# Shaping a minibinder against O-acetyl-ADP-ribose deacetylase

The target is O-acetyl-ADP-ribose deacetylase (Regulator of RNase III) from Yimella lutea, possibly a single domain of it.

Target sequence: MTIKHSHTDLFDVPAVLGHQRHLAHGVNTHGVMGAGVAKQFARRYPQLLPAYRAYINHCTRYDIQLPGDWFRFEAGTDVIHNLFSQDAPGPTAQLEWLELSLSHAMNSCEPDVTIHLPWIGAGIGGLTRQEVARTFLSVASDYPDVHLHVHTHPAEEIDEHAVKILFG

Its site spans a helix bearing aromatic side chains, a neighboring strand and nearby loops. A 79-residue minibinder meets this surface with its first helix, the loop after it and its fourth helix.

Starting binder: EEFVWDDEFEERMAGVMDELWEDNPDMLTVEDVERFIAKMAEEGGISEEEARELLKEKMPEVNYIINQFLARNRRRRRR

Folding the sequences together gives this model.
């Protein structure tokens, strides 16, 4: 496995000919993508919000637990991994749910895929970037043929300590 | 004679899908999906390729959920 970090907008990652672009972000179980990075995903992928809500409704119908789950959504050559790291909007992110949901996403990927992701759970979700970095490293170590590329948005300052943790 | 996607056909296919989920709500195999597609093709008098495209077009939410469970179960355990 390889973990990379860049001070870039994850949506600016270029497409690679013949390959899918994999992006991940954190979501709640209430069917709302109204703020932060989730709002940007809903805006860029018009069918994402209805699909995510349909998945939630399906899981509710069949008593499938959503915290720690993930929802894989494909749009053109993009693959969006929606990680159920929160059980409500706001500062409700849990490291256990982030760990489980990211594990599902990485397990679903073909060898040599790179997942591009922000500091999931460390904004509105209320986790620290250092905790998130430890979780990213721990999960990635279980999936040696799948890679992570963590993006700090250009408008934000880099947390150098958290970035150092990603590299072990 | 041309196949027409109408409400009765959609309701019938939704029922077939519901039965698959009721037996194993958190486990859907590639074989289960292939059987569903074959059933749709048979019921519609169309090819399996045409049935796959109709699933994407006419039942997009079902299609997204199918793809989710196929992804969930493909590499369920790692060593």
């Amino acid at each position: 496995m390889t973990i990379k970090h860049s001070h870039t907008d994850l949506f600016d990652v270029p497409a690679v000919l013949g390959h899918q672009r994999h992006l991940a972000h954190g979501v709640n179980t209430h069917g709302v993508m109204g703020a932060g990075v989730a709002k940007q995903f809903a805006r860029r992928y018009p069918q994402l919000l209805p699909a995510y809500r349909a998945y939630i409704n399906h899981c509710t119908r069949y008593d499938i637990q959503l915290p720690g789950d993930w929802f894989r959504f494909e749009a053109g050559t993009d693959v969006i991994h929606n990680l159920f790291s929160q059980d409500a909007p706001g500062p409700t992110a849990q490291l256990e749910w982030l760990e489980l949901s990211l594990s599902h996403a990485m397990n679903s990927c073909e060898p040599d895929v790179t997942i591009h992701l922000p500091w999931i759970g460390a904004g509105i979700g209320g986790l620290t970037r250092q905790e998130v970095a430890r979780t990213f490293l721990s999960v990635a170590s279980d999936y040696p043929d799948v890679h992570l590329h963590v993006h700090t948005h250009p408008a934000e300052e880099i947390d150098e300590h958290a970035v150092k943790i990603l590299f072990g | 004679e041309e196949f027409v996607w109408d409400d009765e056909f959609e309701e019938r296919m939704a029922g077939v899908m519901d039965e698959l989920w009721e037996d194993n709500p958190d486990m859907l195999t590639v074989e289960d999906v292939e059987r569903f597609i074959a059933k749709m093709a048979e019921e519609g008098g169309i090819s399996e390729e045409e049935a796959r495209e109709l699933l994407k077009e006419k039942m997009p939410e079902v299609n997204y959920i199918i793809n989710q469970f196929l992804a969930r179960n493909r590499r369920r355990r790692r060593r």

The structures here are computed, and every statement about binding is a prediction from a modelled interface, not a measurement. Each mutant carries replacements in the binder and is compared with the parent, the best design so far.

## The aromatic patch and the strand

The first mutant combines Trp21Leu and Arg76His. Trp21 rests on target His58 and Tyr62, while Arg76 grazes target Asn107. Predicted binding is about unchanged, so the parent stays. Leu21 keeps the same partners and His76 makes a backbone hydrogen bond with Asn107, but binder Phe69 loses some packing, perhaps offsetting any gain.

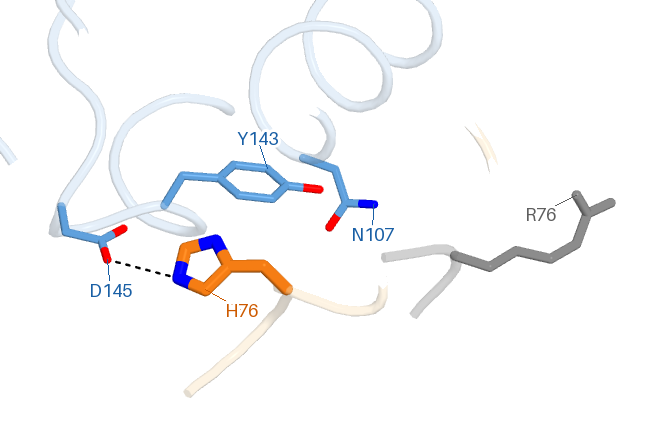
Arg76His near target Asn107, Tyr143 and Asp145, with the old binder laid onto the new pose (old side chain gray, new orange, target blue). In every panel, a dashed line is a polar contact in that particular model; the text follows the consensus of the predictions, so the two can differ.

Gln68His replaces a glutamine that lies against target Tyr55, Trp70 and Phe71 and hydrogen-bonds to the target backbone at Trp70 and Arg72. The mutant scores above the parent and takes its place. His68 keeps those contacts and adds a hydrogen bond to Tyr55. A rigid, polar ring probably suits a spot that mixes aromatic neighbors with exposed backbone.

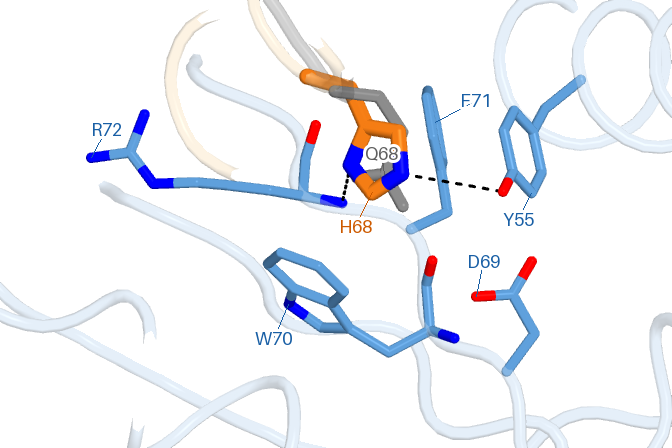
Gln68His among target Tyr55, Trp70, Phe71 and Arg72.

Phe69Leu and Arg75Ser come together. Phe69 touches target Tyr55 and His58, and Arg75 hydrogen-bonds to the backbone of target Cys109. The modelled interaction gets stronger, and both are carried forward. Leu69 only brushes His58, while Ser75 sits against target Asn107. Binder Arg72 gains a hydrogen bond to target Tyr55 and a salt bridge to target Asp69, and binder Arg78 now bonds to the Cys109 backbone. Smaller side chains may let the helix settle, though neither replacement can be credited alone.

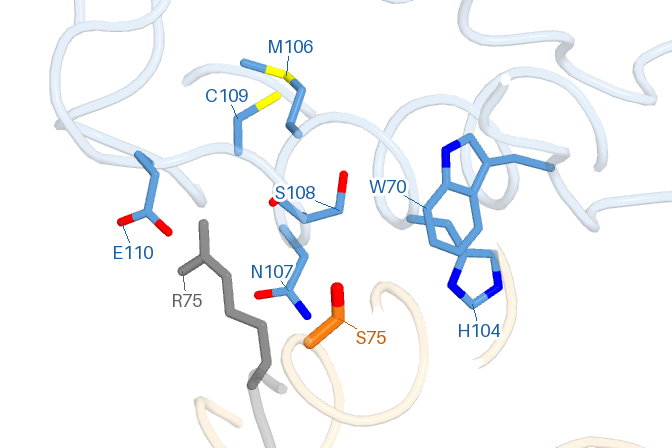
Arg75Ser beside target Asn107, Ser108, Cys109 and Glu110.

## The binder's loop and tail

Next are Pro25Val and Arg79Gln. Pro25 makes a backbone hydrogen bond with target His58 and leans on target Tyr62; Arg79 skims target Asn107 and Tyr143. This mutant is predicted to bind worse and is dropped. Val25 touches target Tyr62 and Ile64 but loses the hydrogen bond, and Gln79 skims only Asn107. Proline's rigidity may hold the loop in a useful shape.

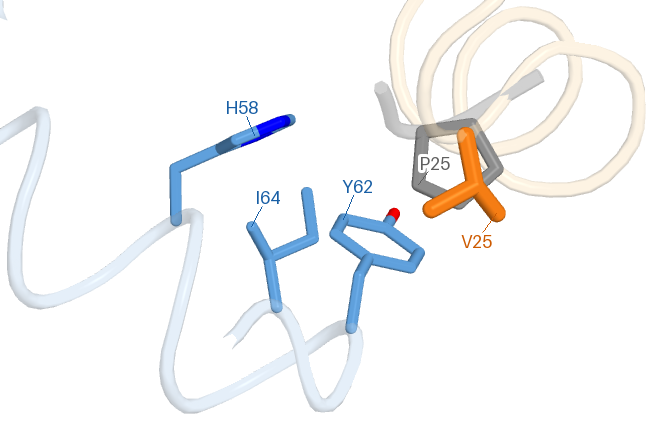
Pro25Val with target His58, Tyr62 and Ile64.

Leu70Asn, Ser75Arg and Arg78Lys all alter the fourth helix. Leu70 has no lasting target contact, Ser75 touches target Asn107, and Arg78 bonds to the target backbone at Asn107 and Cys109. The mutant scores far below the parent, which stays. None of the new residues holds a contact, suggesting that the helix end has loosened from the target.

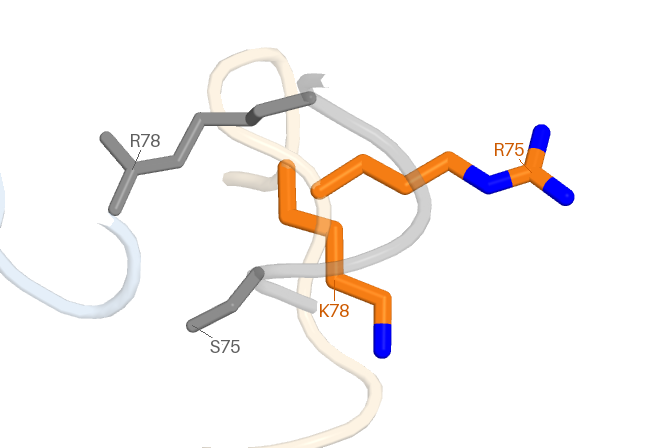
Arg78Lys and Ser75Arg, with the old binder laid onto the new pose and no target residue close enough to draw.

Another mutant carries Trp21His, Arg72Asp and Ser75Lys. In the parent, Trp21 meets target His58 and Tyr62, Arg72 engages target Tyr55, Asp69 and Trp70, and Ser75 meets target Asn107. The set is predicted to weaken binding greatly and is discarded. His21 adds a hydrogen bond to His58 and Lys75 a salt bridge to target Glu110, but Asp72 retains only Trp70, and binder Pro25 loses its contacts. Putting a negative charge near target Asp69 is a likely cost.

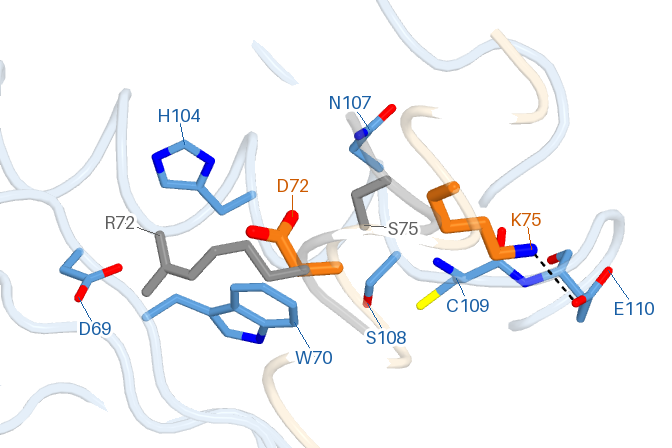
Ser75Lys and Arg72Asp near target Asp69, Trp70, Asn107 and Glu110.

## Along the target helix

Asp26Glu, Val30Lys and Ile65Leu follow. Asp26 touches target Ile64, Val30 has no steady target partner, and Ile65 lies on target Ala54, Tyr55 and His58. The mutant scores about level with the parent and is not adopted. Glu26 keeps Ile64, Lys30 stays uninvolved, and Leu65 keeps Tyr55 and His58, so similar chemistry seems to serve equally well.

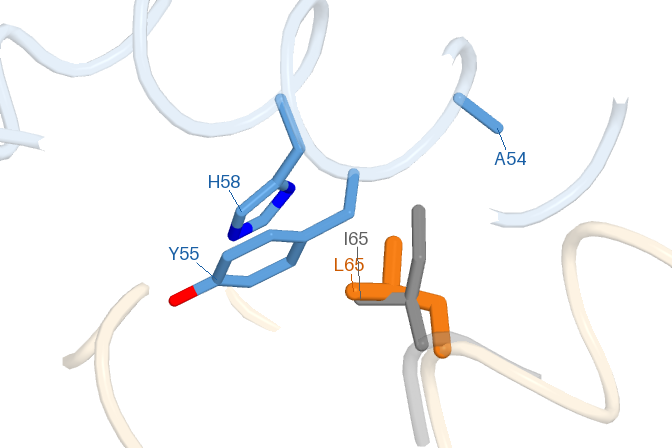
Ile65Leu against target Ala54, Tyr55 and His58.

Asp26Phe, Leu69His and Ser75Asp replace residues touching target Ile64, His58 (lightly) and Asn107, respectively. The modelled interaction gets weaker, so the parent remains. Phe26 still meets Ile64 and His69 hydrogen-bonds to His58, but Asp75 loses contact and binder Pro25 gives up its hydrogen bond. Those losses may outweigh the gains.

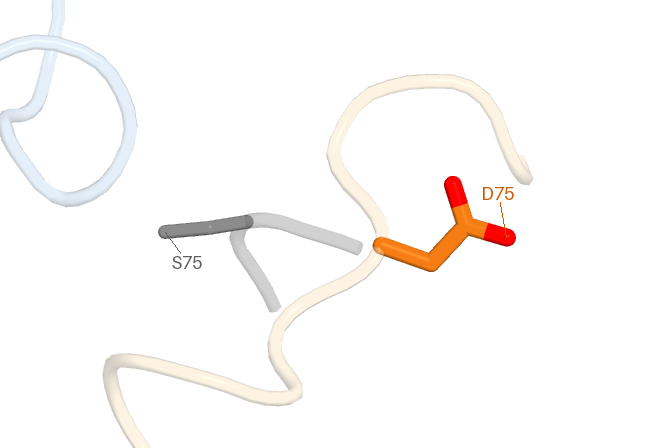
Ser75Asp, with the old binder laid onto the new pose and no target residue within drawing range.

In the mutant with Arg12Lys, Trp21Phe and Met27Gly, only Trp21 starts with steady contacts, on target His58 and Tyr62. It is predicted to bind better and becomes the parent. Phe21 keeps both partners, while Lys12 and Gly27 have none. Binder Glu61 now reaches target Pro50, and binder Ser75 reaches target Ser108. A subtle shift in seating is possible, but the contacts do not reveal which replacement helps.

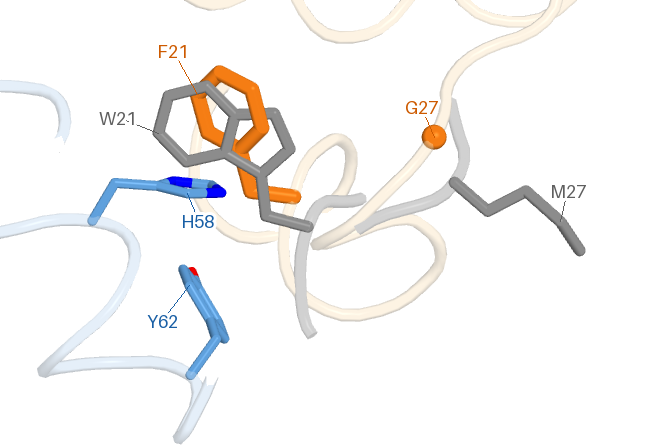
Trp21Phe and Met27Gly with target His58 and Tyr62.

Glu22Arg, Pro25Ala and Ile65Tyr all face the target helix. Glu22 grazes its Tyr62, Pro25 engages its His58 and Tyr62, and Ile65 covers its Ala54, Tyr55 and His58. Predicted binding is far worse, and the mutant is set aside. Arg22 rests on Tyr62 and Tyr65 hydrogen-bonds to His58, yet Ala25 loses the proline's contacts and binder Asp26 leaves target Ile64. A looser loop or the bulkier tyrosine could be responsible.

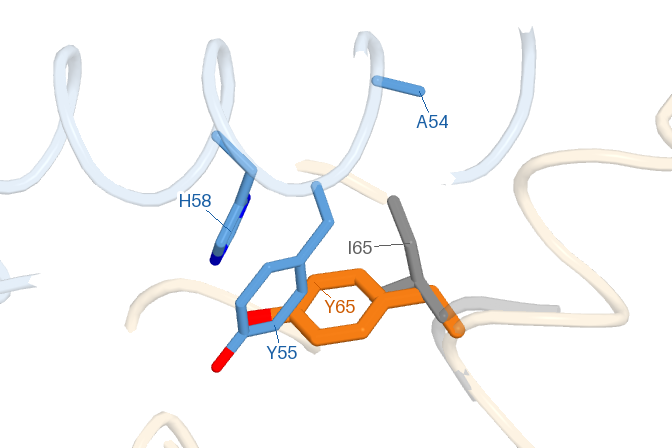
Ile65Tyr beside target Ala54, Tyr55 and His58.

## The length of the fourth helix

Glu2Asn accompanies Arg78Lys. Glu2 holds no target contact, whereas Arg78 bonds to the backbone of target Asn107 and Cys109. The modelled interaction hardly changes, leaving the parent in place. Asn2 remains uninvolved and Lys78 merely brushes those target residues, which suggests that these hydrogen bonds are dispensable.

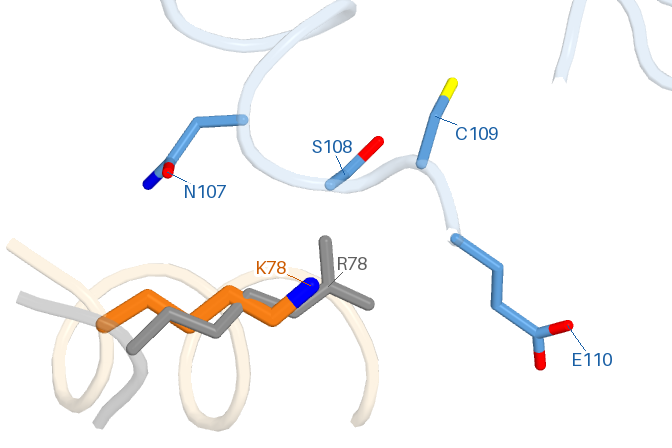
Arg78Lys near target Asn107, Ser108, Cys109 and Glu110.

Pro25Ile and Leu69Phe are then combined with Arg78Lys. Pro25 contacts target His58 and Tyr62, Leu69 skims that histidine, and Arg78 holds the target backbone. This mutant scores far below the parent and is not kept. Phe69 meets target Tyr55 and His58, and Lys78 forms a salt bridge with target Asp142. However, binder positions 25, 72, 75 and 78 lose hydrogen bonds, so the new contacts may reflect a less favorable seating.

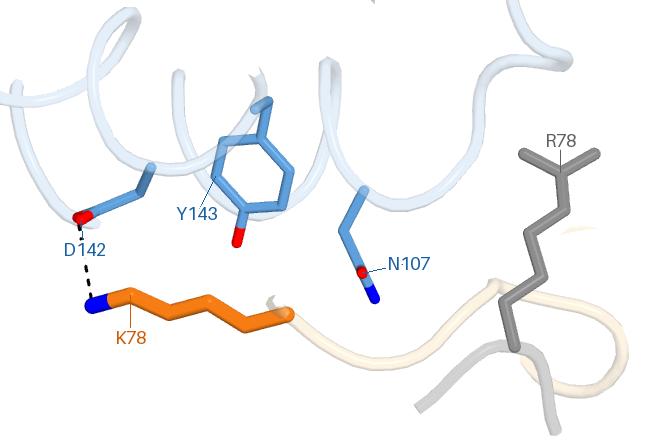
Arg78Lys with target Asn107, Asp142 and Tyr143, the old binder laid onto the new pose.

Leu69Phe also appears with Arg72Trp and Ser75Val. Leu69 lightly touches target His58, Arg72 bonds to target Tyr55 and Asp69, and Ser75 makes a backbone hydrogen bond with target Asn107. The modelled interaction gets much weaker, and the parent stands. All three new side chains find packing, but those polar bonds vanish, as do those of binder Arg78. Hydrophobic contact seems a poor substitute here.

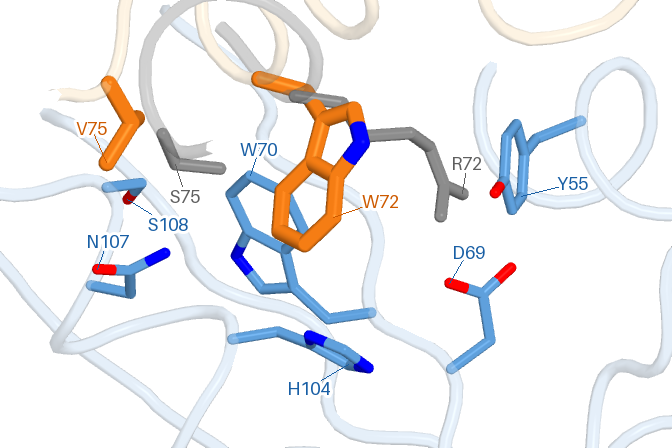
Arg72Trp and Ser75Val among target Tyr55, Asp69, Trp70, His104 and Asn107.

Glu22Tyr, Glu61Arg and Ile65Ala are tried together. Glu22 brushes target Tyr62, Glu61 lies on target Pro50 and Ala54, and Ile65 on target Ala54, Tyr55 and His58. The mutant is predicted to bind far worse and is dropped. No reliable pose emerges, so its contacts cannot explain why, although alanine would offer much less packing surface than isoleucine.

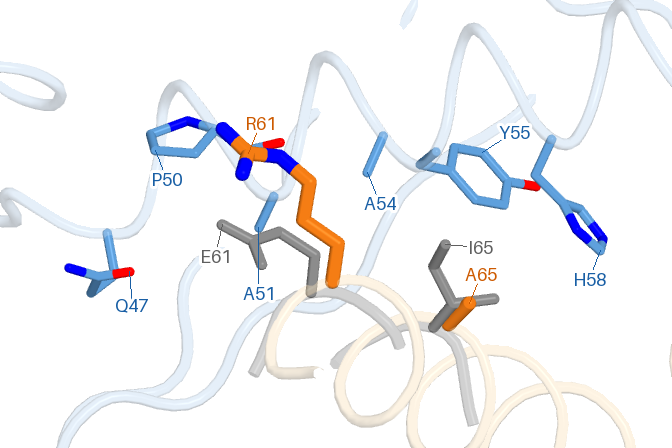
Glu61Arg and Ile65Ala near target Pro50, Ala54, Tyr55 and His58, with the mutant laid onto the parent's pose.

Leu70Asn and Ser75Arg return, now with Arg78 intact. Leu70 has no steady target partner, and Ser75 nestles against target Asn107 and Ser108. The pair is predicted to weaken binding sharply and is discarded. Asn70 makes no contact, while Arg75 touches Asn107 without the backbone hydrogen bond. Arginine may be too bulky, or asparagine may destabilize the helix.

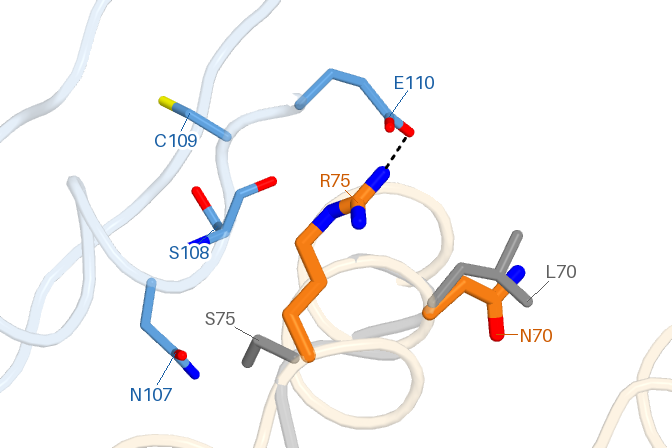
Ser75Arg and Leu70Asn with target Asn107, Ser108, Cys109 and Glu110.

Ile65Leu is paired with Arg78Lys. Ile65 covers target Ala54, Tyr55 and His58, and Arg78 bonds to target Asn107 and Cys109. The mutant scores about the same as the parent, which is retained. Leu65 loses only Ala54 and Lys78 keeps the backbone bonds, so both conservative replacements appear tolerated.

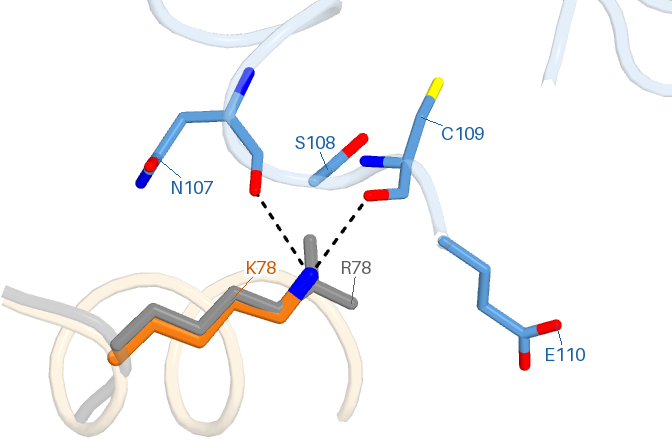
Arg78Lys alongside target Asn107, Ser108, Cys109 and Glu110.

## The whole interface

The best design carries Arg12Lys, Trp21Phe, Met27Gly, Gln68His, Phe69Leu and Arg75Ser. It is predicted to bind far better than the starting binder, with a confidently modelled interface.

Final binder: EEFVWDDEFEEKMAGVMDELFEDNPDGLTVEDVERFIAKMAEEGGISEEEARELLKEKMPEVNYIINHLLARNRSRRRR

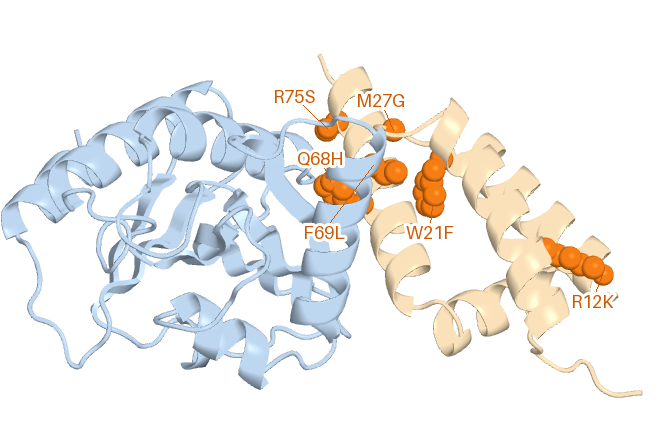
The final complex, with the target pale blue, the binder pale orange and side chains that differ from the start as orange spheres.

The predictions favor a polar core on the binder's fourth helix. His68, the only replacement that helps in isolation, bonds to target Tyr55 and the strand backbone, while binder Arg72 pairs with target Asp69. Around this core, they favor isoleucine or leucine at binder position 65, a small serine at 75, proline at 25, and a hydrophobic residue such as phenylalanine at 21, against target His58 and Tyr62. Binder position 78 accepts arginine or lysine. Binder Tyr64 and the salt bridge from binder Asp18 to target Arg61 also belong to the interface, but remain untested.

The predictions disfavor an acidic or aromatic residue at binder position 72, tyrosine or alanine at 65, and the loss of Pro25 or Ser75, though each warning rests on mutants with several replacements. New contacts at the edges seldom appear to repay a disturbed core or loop.